Recognition of a ChrR-like cupin by a helical minibinder

The surface that this binder covers on its target, a bacterial ChrR-like cupin domain-containing protein, is made mostly of loops. One lies near the start of the chain and another follows a helix near the far end, with a strand contributing an acidic side chain.

Target sequence: MTTLETSYDAVASYVPDLGNIWVPWDEASGSEIKLVKLNPSTGEMIVFIKTPPGKTLTKHFHPGTVVVYVVQGSWTYNEGWVAGPGDSVVEAAGSTHAPTMLDGDEPTIIFAVIQGSLEFVDDEGNRVGYDNWQTLLERYNNHCRTLGVPARDLTTW

The starting minibinder has 64 residues: SLADFFVYLIANPDELNEYLYENDHKEVPQQVNELHEEGEISDRDYARFIDLLQDWVKEYLASQ

Predicted complex (target, then binder):
């Protein structure tokens, strides 16, 4: 039996929601994204996404898995189910989706852990854009500058 | 005090919106942030300011 010694105590990172910002993200749907943490080593993105009711996110492909938790509102891929508050959605690697938010009085808010990138596609399946941890960080930093607020350190784990 | 003034504006969003319109809307957040870092503006008031600022900036940019 091998005993391993570590030279440091593991600690959790505390990420308060108070004072965090929504960054304009998907123009077509009016979606905004709130960044919790970005991992430069793995490309993992931990985010909230807020989308107006009745809107559909731009069609996109995920090279990695996405785990979604619905905070408020409801959404579907029109595949026989509707995810509402408290539900989870696991998006398999390689899947292509254009999630639609149900109508209502409030935006749909999800919490998502995204492995890798979002690859945006047109109706013919051609890639037309992408987001990864680097593009989201740049978008966040630019929006902080627009608002005049200090940027958080999103990349230290 | 300046902190009391900003706390008043945060509690009165229409007046905060006018203040942002009449002043440098990028410098006002810096002033509020400095007061918050100094402990003169609470976490709750700062968070509310950030929410109000985001709404204001969104409408401001839409009007350009």
């Amino acid at each position: 039996m091998t005993t391993l010694e570590t030279s440091y105590d593991a600690v959790a990172s505390y990420v308060p929601d108070l004072g965090n910002i929504w960054v304009p993200w998907d123009e077509a749907s009016g979606s905004e994204i709130k960044l919790v943490k970005l991992n430069p080593s793995t490309g993992e993105m931990i985010v909230f996404i807020k989308t107006p009711p009745g809107k559909t996110l731009t069609k996109h492909f995920h090279p990695g898995t996405v785990v979604v938790y619905v905070v408020q509102g409801s959404w579907t891929y029109n595949e026989g189910w509707v995810a509402g508050p408290g539900d989870s959605v696991v998006e398999a690697a390689g899947s292509t989706h254009a999630p639609t938010m149900l109508d209502g009085d409030e935006p749909t808010i999800i919490f998502a852990v995204i492995q890798g990138s979002l690859e945006f596609v047109d109706d013919e399946g051609n890639r037309v854009g992408y987001d990864n941890w680097q593009t989201l960080l740049e978008r966040y930093n630019n929006h902080c500058r627009t608002l005049g607020v200090p940027a958080r350190d999103l990349t230290t784990w | 005090s300046l902190a009391d003034f900003f706390v008043y504006l945060i509690a009165n969003p229409d007046e905060l919106n006018e203040y942002l319109y009449e002043n440098d809307h990028k410098e006002v957040p810096q002033q509020v942030n400095e007061l918050h870092e100094e402990g003169e503006i609470s976490d709750r008031d700062y968070a509310r300011f950030i929410d109000l600022l985001q709404d204001w900036v969104k409408e401001y940019l839409a009007s350009q």

The binder presents its third and fourth helices to the target's L18–W22 loop, strand residue E32, and the R145–P150 stretch where helix gives way to loop. All structures and effects on binding here are computed, and none has been tested by experiment. Each step makes one or two swaps in the template, meaning the best design so far, and is judged against it. Swaps always refer to binder residues.

Step 1. K26Y replaces a helix 3 lysine that grazes target R145, T146 and G148, and A47F replaces a helix 4 alanine resting on target L18. The pair underperforms badly in silico. No reliable bound arrangement emerges; either aromatic ring may be too bulky, but their effects cannot be separated.

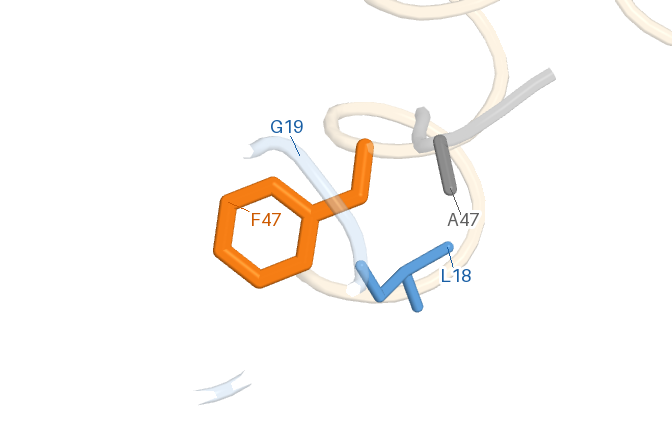
A47F beside target L18 and G19, with the old side chain gray, the new one orange and target residues blue. Throughout, dashed lines are the polar contacts of just the one model drawn; only those that persist from model to model count as bonds in the text.

Step 2. P29M exchanges a helix 3 proline that lies against target G148. The calculation favors the swap, and it enters the template. Methionine reaches both G148 and V149, while binder H25 gains a hydrogen bond to the target's T146 backbone and contact with L147. Binder K26 settles against T146, and I50 leaves target G19. Removing proline plausibly lets the helix seat better.

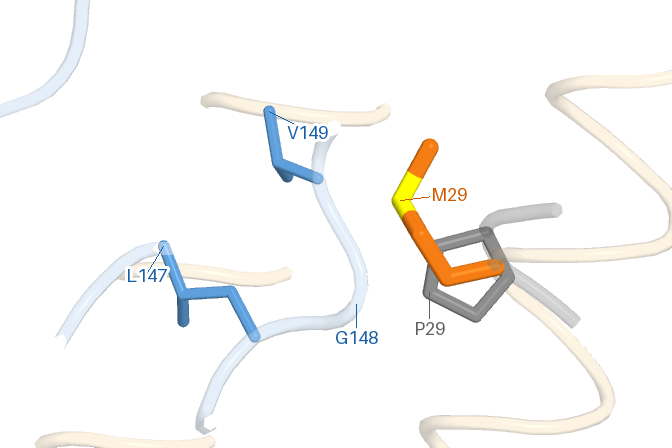
P29M with target L147, G148 and V149.

Step 3. M29G removes the side chain that now meets target G148 and V149. The variant is expected to be a weaker binder. Glycine only brushes G148. Binder K26 and Q30 make new contacts there, but N33 loses a hydrogen bond to that backbone, and K58 loses its salt bridge with target E32. Glycine's flexibility may loosen the helix.

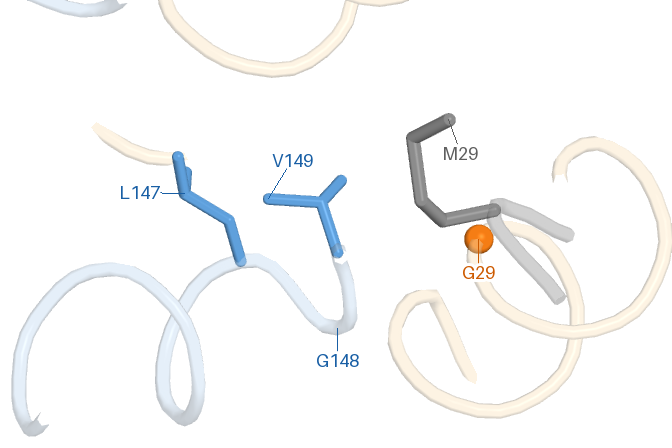
M29G facing target L147, G148 and V149.

Step 4. A47D puts an acid in place of the alanine against target L18. This design is inferior by the score. Aspartate keeps that contact and hydrogen bonds to the target's G19 backbone, but binder N33 loses its bond to target G148 and I50 parts from target V149. The new bond may not repay the cost of drawing a charge out of water.

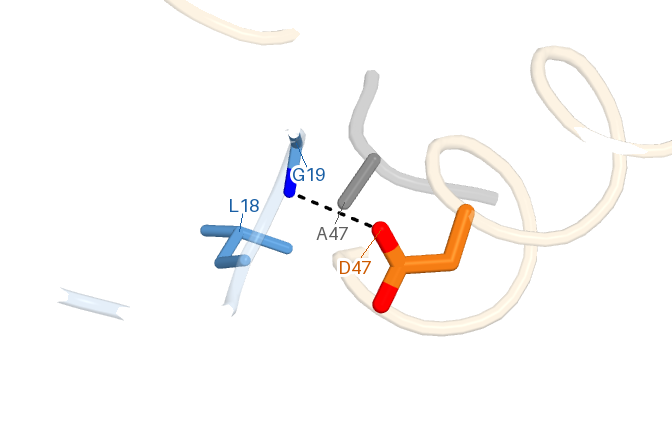
A47D next to target L18 and G19.

Step 5. K58L replaces the helix 4 lysine that forms a salt bridge with target E32. The swap is expected to hurt. Leucine merely skims target H143, and binder Q54 gains a hydrogen bond to H143 while losing contact with target I21. The likely cost is the charge pair, which a hydrocarbon side chain cannot supply.

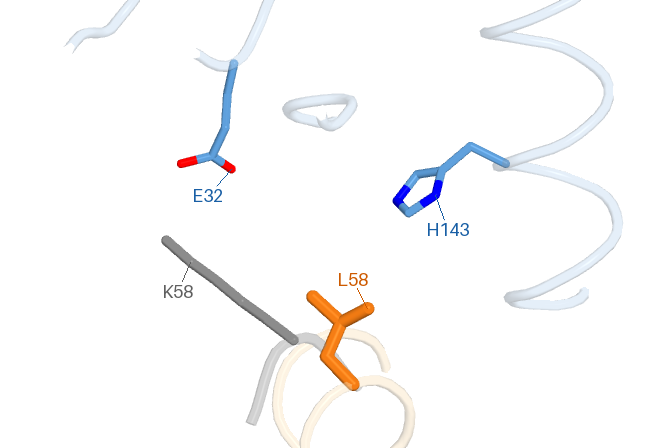
K58L with target E32 and H143.

Step 6. L53E changes a helix 4 leucine that leans on target L147. The calculation strongly disfavors it. The binder can no longer be placed with confidence, probably because a carboxylate is a poor partner for a leucine that was covered by another nonpolar side chain.

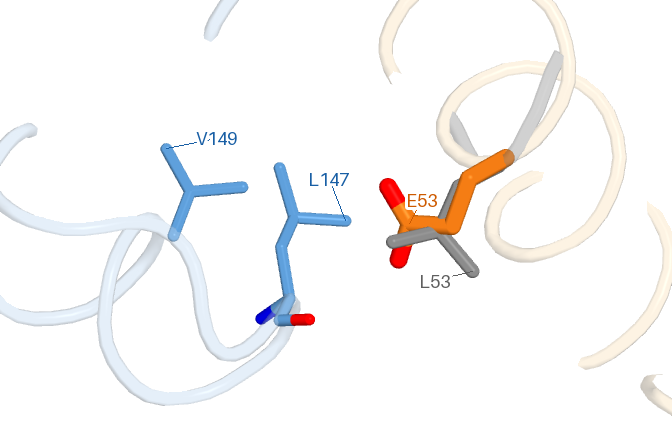
L53E laid onto the template's pose, near target L147 and V149.

Step 7. M29A shortens the methionine touching target G148 and V149, while H36Y alters a helix 3 residue with no lasting target contact. The result is about level in silico, and the template stays. Alanine still meets G148, and the tyrosine grazes target L18. Unless the swaps offset each other, methionine's reach to V149 seems dispensable.

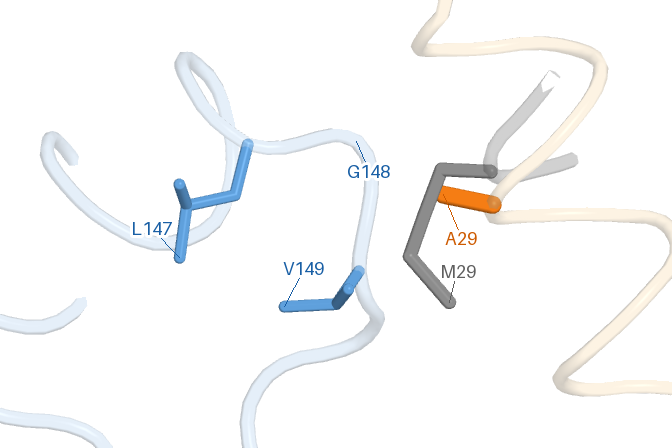
M29A beside target L147, G148 and V149.

Step 8. K26Q replaces the lysine against target T146, and D43Q replaces a helix 4 aspartate at the fringe of target L18. Predicted binding is essentially unchanged, so neither is kept. Q26 hydrogen bonds to the target's R145 backbone, while Q43 stays marginal. Both positions appear to accept a neutral polar side chain.

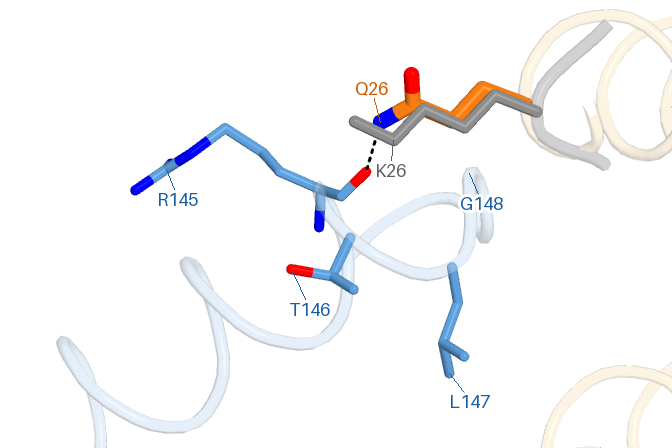
K26Q along target R145, T146, L147 and G148.

Step 9. H25I replaces the helix 3 histidine that bonds to the target's T146 backbone and touches L147; R44L replaces a helix 4 arginine just reaching target L18. This is expected to be a much weaker binder. L44 now rests on L18, but I25 has no stable partner, and binder L53 loses target L147. Isoleucine's inability to make the histidine's hydrogen bond is a plausible cause, though R44L may contribute.

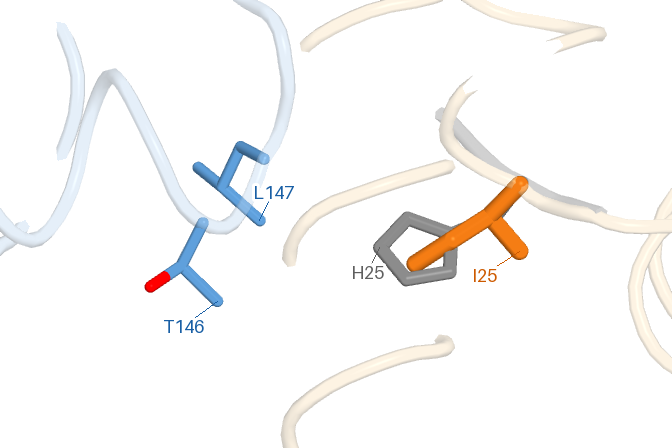
H25I with target T146 and L147.

Step 10. R44E reverses the charge of the arginine skimming target L18, and A47Q lengthens the alanine lying against it. The calculation has no clear preference, and the template stands. E44 makes no lasting contact, while Q47 bonds to the target's G19 backbone. The same contacts are lost elsewhere as with A47D, suggesting that aspartate's charge or shape mattered more than those losses.

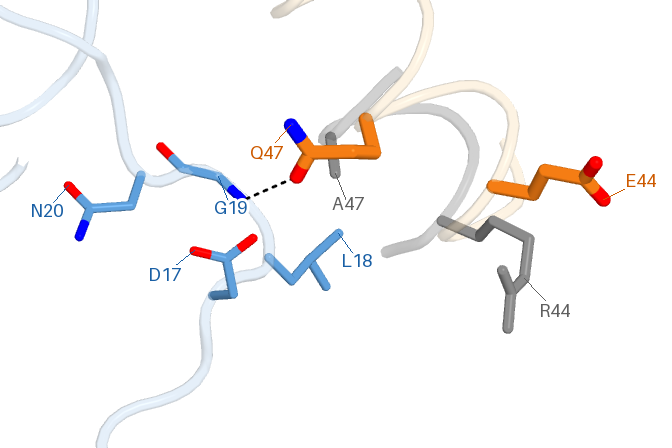
A47Q and R44E near target D17, L18, G19 and N20.

Step 11. Q54K replaces a helix 4 glutamine that touches target I21 and L147 and hydrogen bonds to the W22 backbone. By the score, the variant is far inferior. It yields no dependable complex. Glutamine spans both target segments with a neutral amide, and lysine probably cannot reproduce that bonding or be sheltered there as easily.

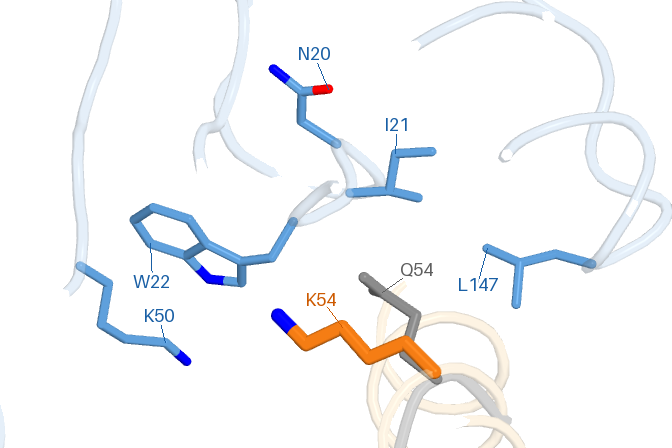
Q54K laid onto the template's pose, among target N20, I21, W22, K50 and L147.

Step 12. Q54M replaces the same glutamine between target I21, W22 and L147, and K58N shortens the lysine paired with target E32. Together they underperform by a wide margin. The binding mode is left uncertain. Methionine lacks the amide and asparagine the charge, so both polar links are presumably lost, with unknown shares in the damage.

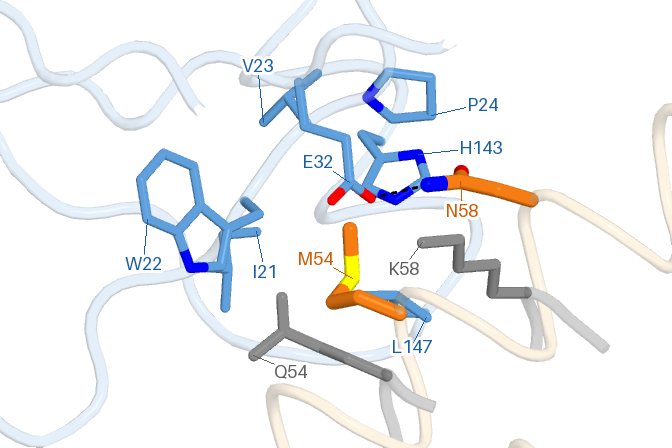
Q54M and K58N with target residues including I21, W22, E32, H143 and L147.

Step 13. K26R changes the lysine against target T146, and N33E changes a helix 3 asparagine that bonds to the target's G148 backbone and touches P150. The pair outperforms the template in silico, and both are carried forward. R26 lies against G148, while E33 keeps P150 without the hydrogen bond. Binder D43 and Y46 take over target L18 from A47, and I50 loses its hold on target V149. This reseating may explain the gain, which cannot be assigned to either swap alone.

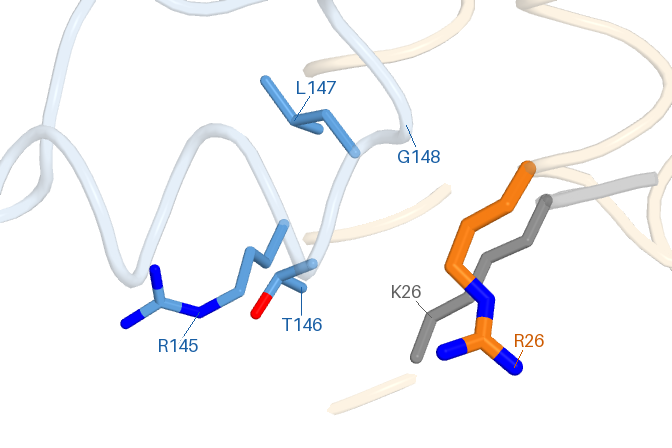
K26R beside target R145, T146, L147 and G148.

Step 14. A11E alters a helix 1 alanine with no regular target partner, and E33L replaces the glutamate on target P150. The design is expected to be a stronger binder and becomes the template. E11 stays out of contact, and L33 meets P150. Leucine may suit the nonpolar proline ring better, although an indirect effect of A11E remains possible.

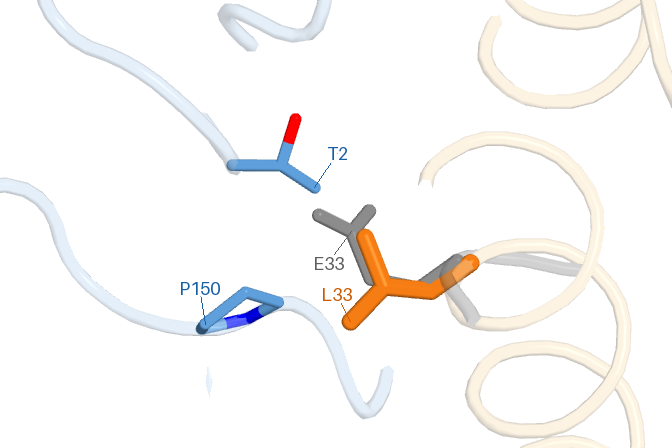
E33L with target T2 and P150.

Step 15. E37L changes a helix 3 glutamate that does not engage the target, and D43Y replaces the aspartate now against target L18. The combination is heavily disfavored by the calculation. L37 remains unengaged, while Y43 touches L18 and bonds to its backbone. Binder Y46 loses L18, but A47 regains it and I50 returns to target V149. These contacts do not explain so large a drop.

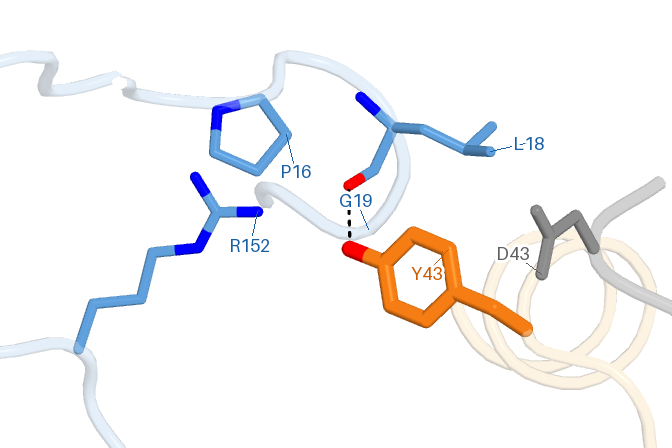
D43Y near target P16, L18, G19 and R152.

Step 16. H25L replaces the histidine engaging the target's T146 backbone and L147, and R26S trims the arginine on target G148. These swaps are expected to hurt greatly. No trustworthy placement is found. Like isoleucine, leucine offers no side-chain hydrogen bond, which may be the reason, though the serine could share responsibility.

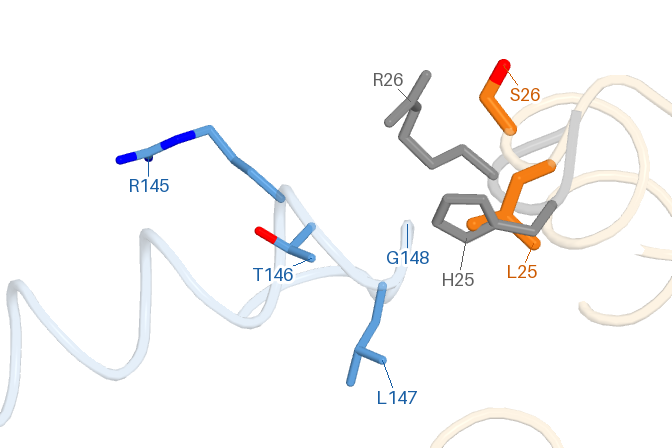
R26S and H25L laid onto the template's pose, along target R145 through G148.

Step 17. H25Y puts a larger ring at the position meeting target T146 and L147, while S63A changes a helix 4 serine with no consistent contact. The variant falls far below the template by the score. Y25 retains a bond to the T146 backbone but loses L147, and A63 stays uninvolved. Binder R26 and Y46 also leave target G148 and L18, respectively. A hydrogen bond alone seems insufficient, so histidine's compact shape may matter too.

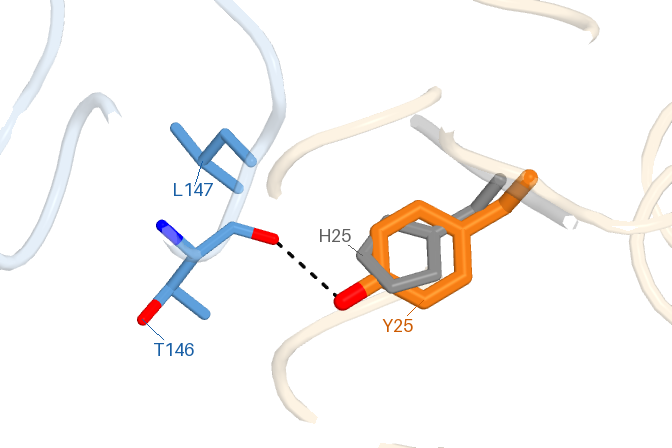
H25Y next to target T146 and L147.

Step 18. R26Q replaces the arginine on target G148, and I50W enlarges a helix 4 isoleucine in light contact with target G19, N20, I21 and V149. A far weaker binder is expected. The modeled complex is too uncertain to read. Since glutamine at 26 is tolerated in step 8, albeit in an earlier template, crowding by tryptophan between the two loops is the likelier cause.

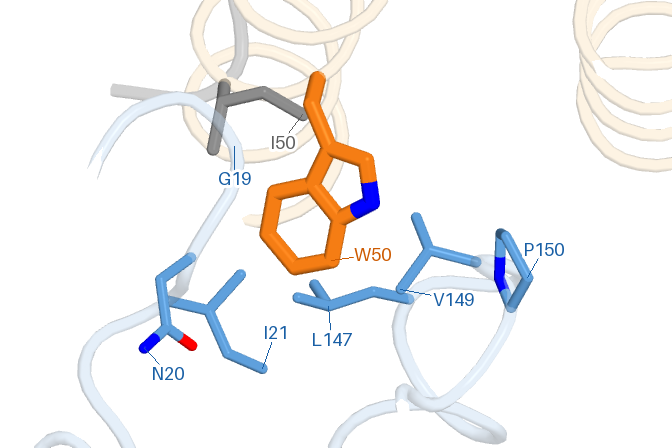
I50W among target G19, N20, I21, L147, V149 and P150.

Step 19. F6Y changes a helix 1 phenylalanine without a stable target contact, and M29A shortens the methionine on target G148 and V149. The two designs perform about equally in silico, and the template is retained. Y6 finds no partner, and A29 keeps G148. As in step 7, a helix-friendly residue seems to matter more at 29 than a long one.

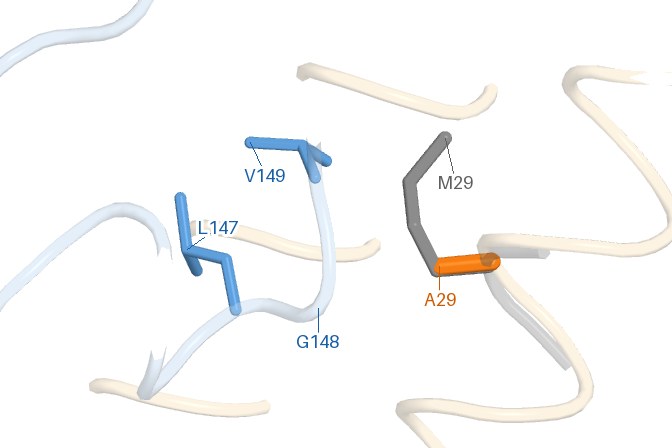
M29A facing target L147, G148 and V149.

The best design overall comes from step 14. It differs from the start by A11E, K26R, P29M and N33L, has a confidently modeled interface, and is expected to be a much stronger binder than the starting design.

Final sequence: SLADFFVYLIENPDELNEYLYENDHREVMQQVLELHEEGEISDRDYARFIDLLQDWVKEYLASQ

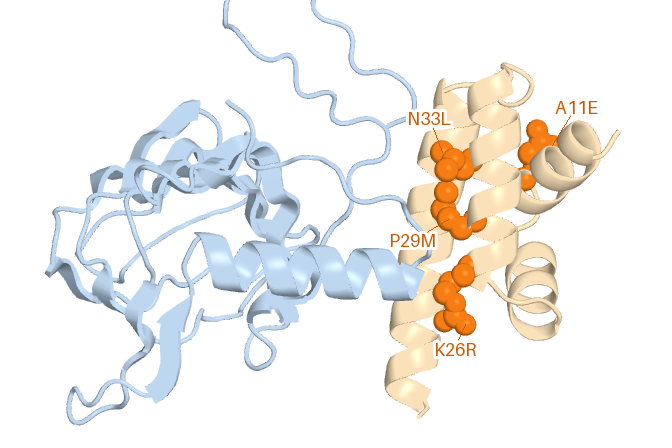
The whole final complex, with the target pale blue, the binder pale orange and side chains that differ from the start as orange spheres.

The predictions favor a binder that surrounds target L147 and anchors itself with polar links nearby. Binder L53 and V57 supply nonpolar cover. H25 and Q54 each combine contact with L147 and a hydrogen bond to the target backbone, at T146 and W22 respectively, and every variant that replaces either fares far worse. Binder position 58 is best left positively charged, opposite target E32.

Along the target's G148–P150 loop, the predictions favor a helix-forming residue such as methionine or alanine at binder position 29, over proline or glycine. On the evidence of paired swaps, they also favor a long polar side chain at 26 and leucine at 33. Binder D43 and Y46 cover target L18, where added contacts bring no reliable gain. The changes to avoid are acids at 47 and 53, lysine at 54 and, less certainly because each comes with another swap, large aromatic rings at 25, 26, 43, 47 and 50.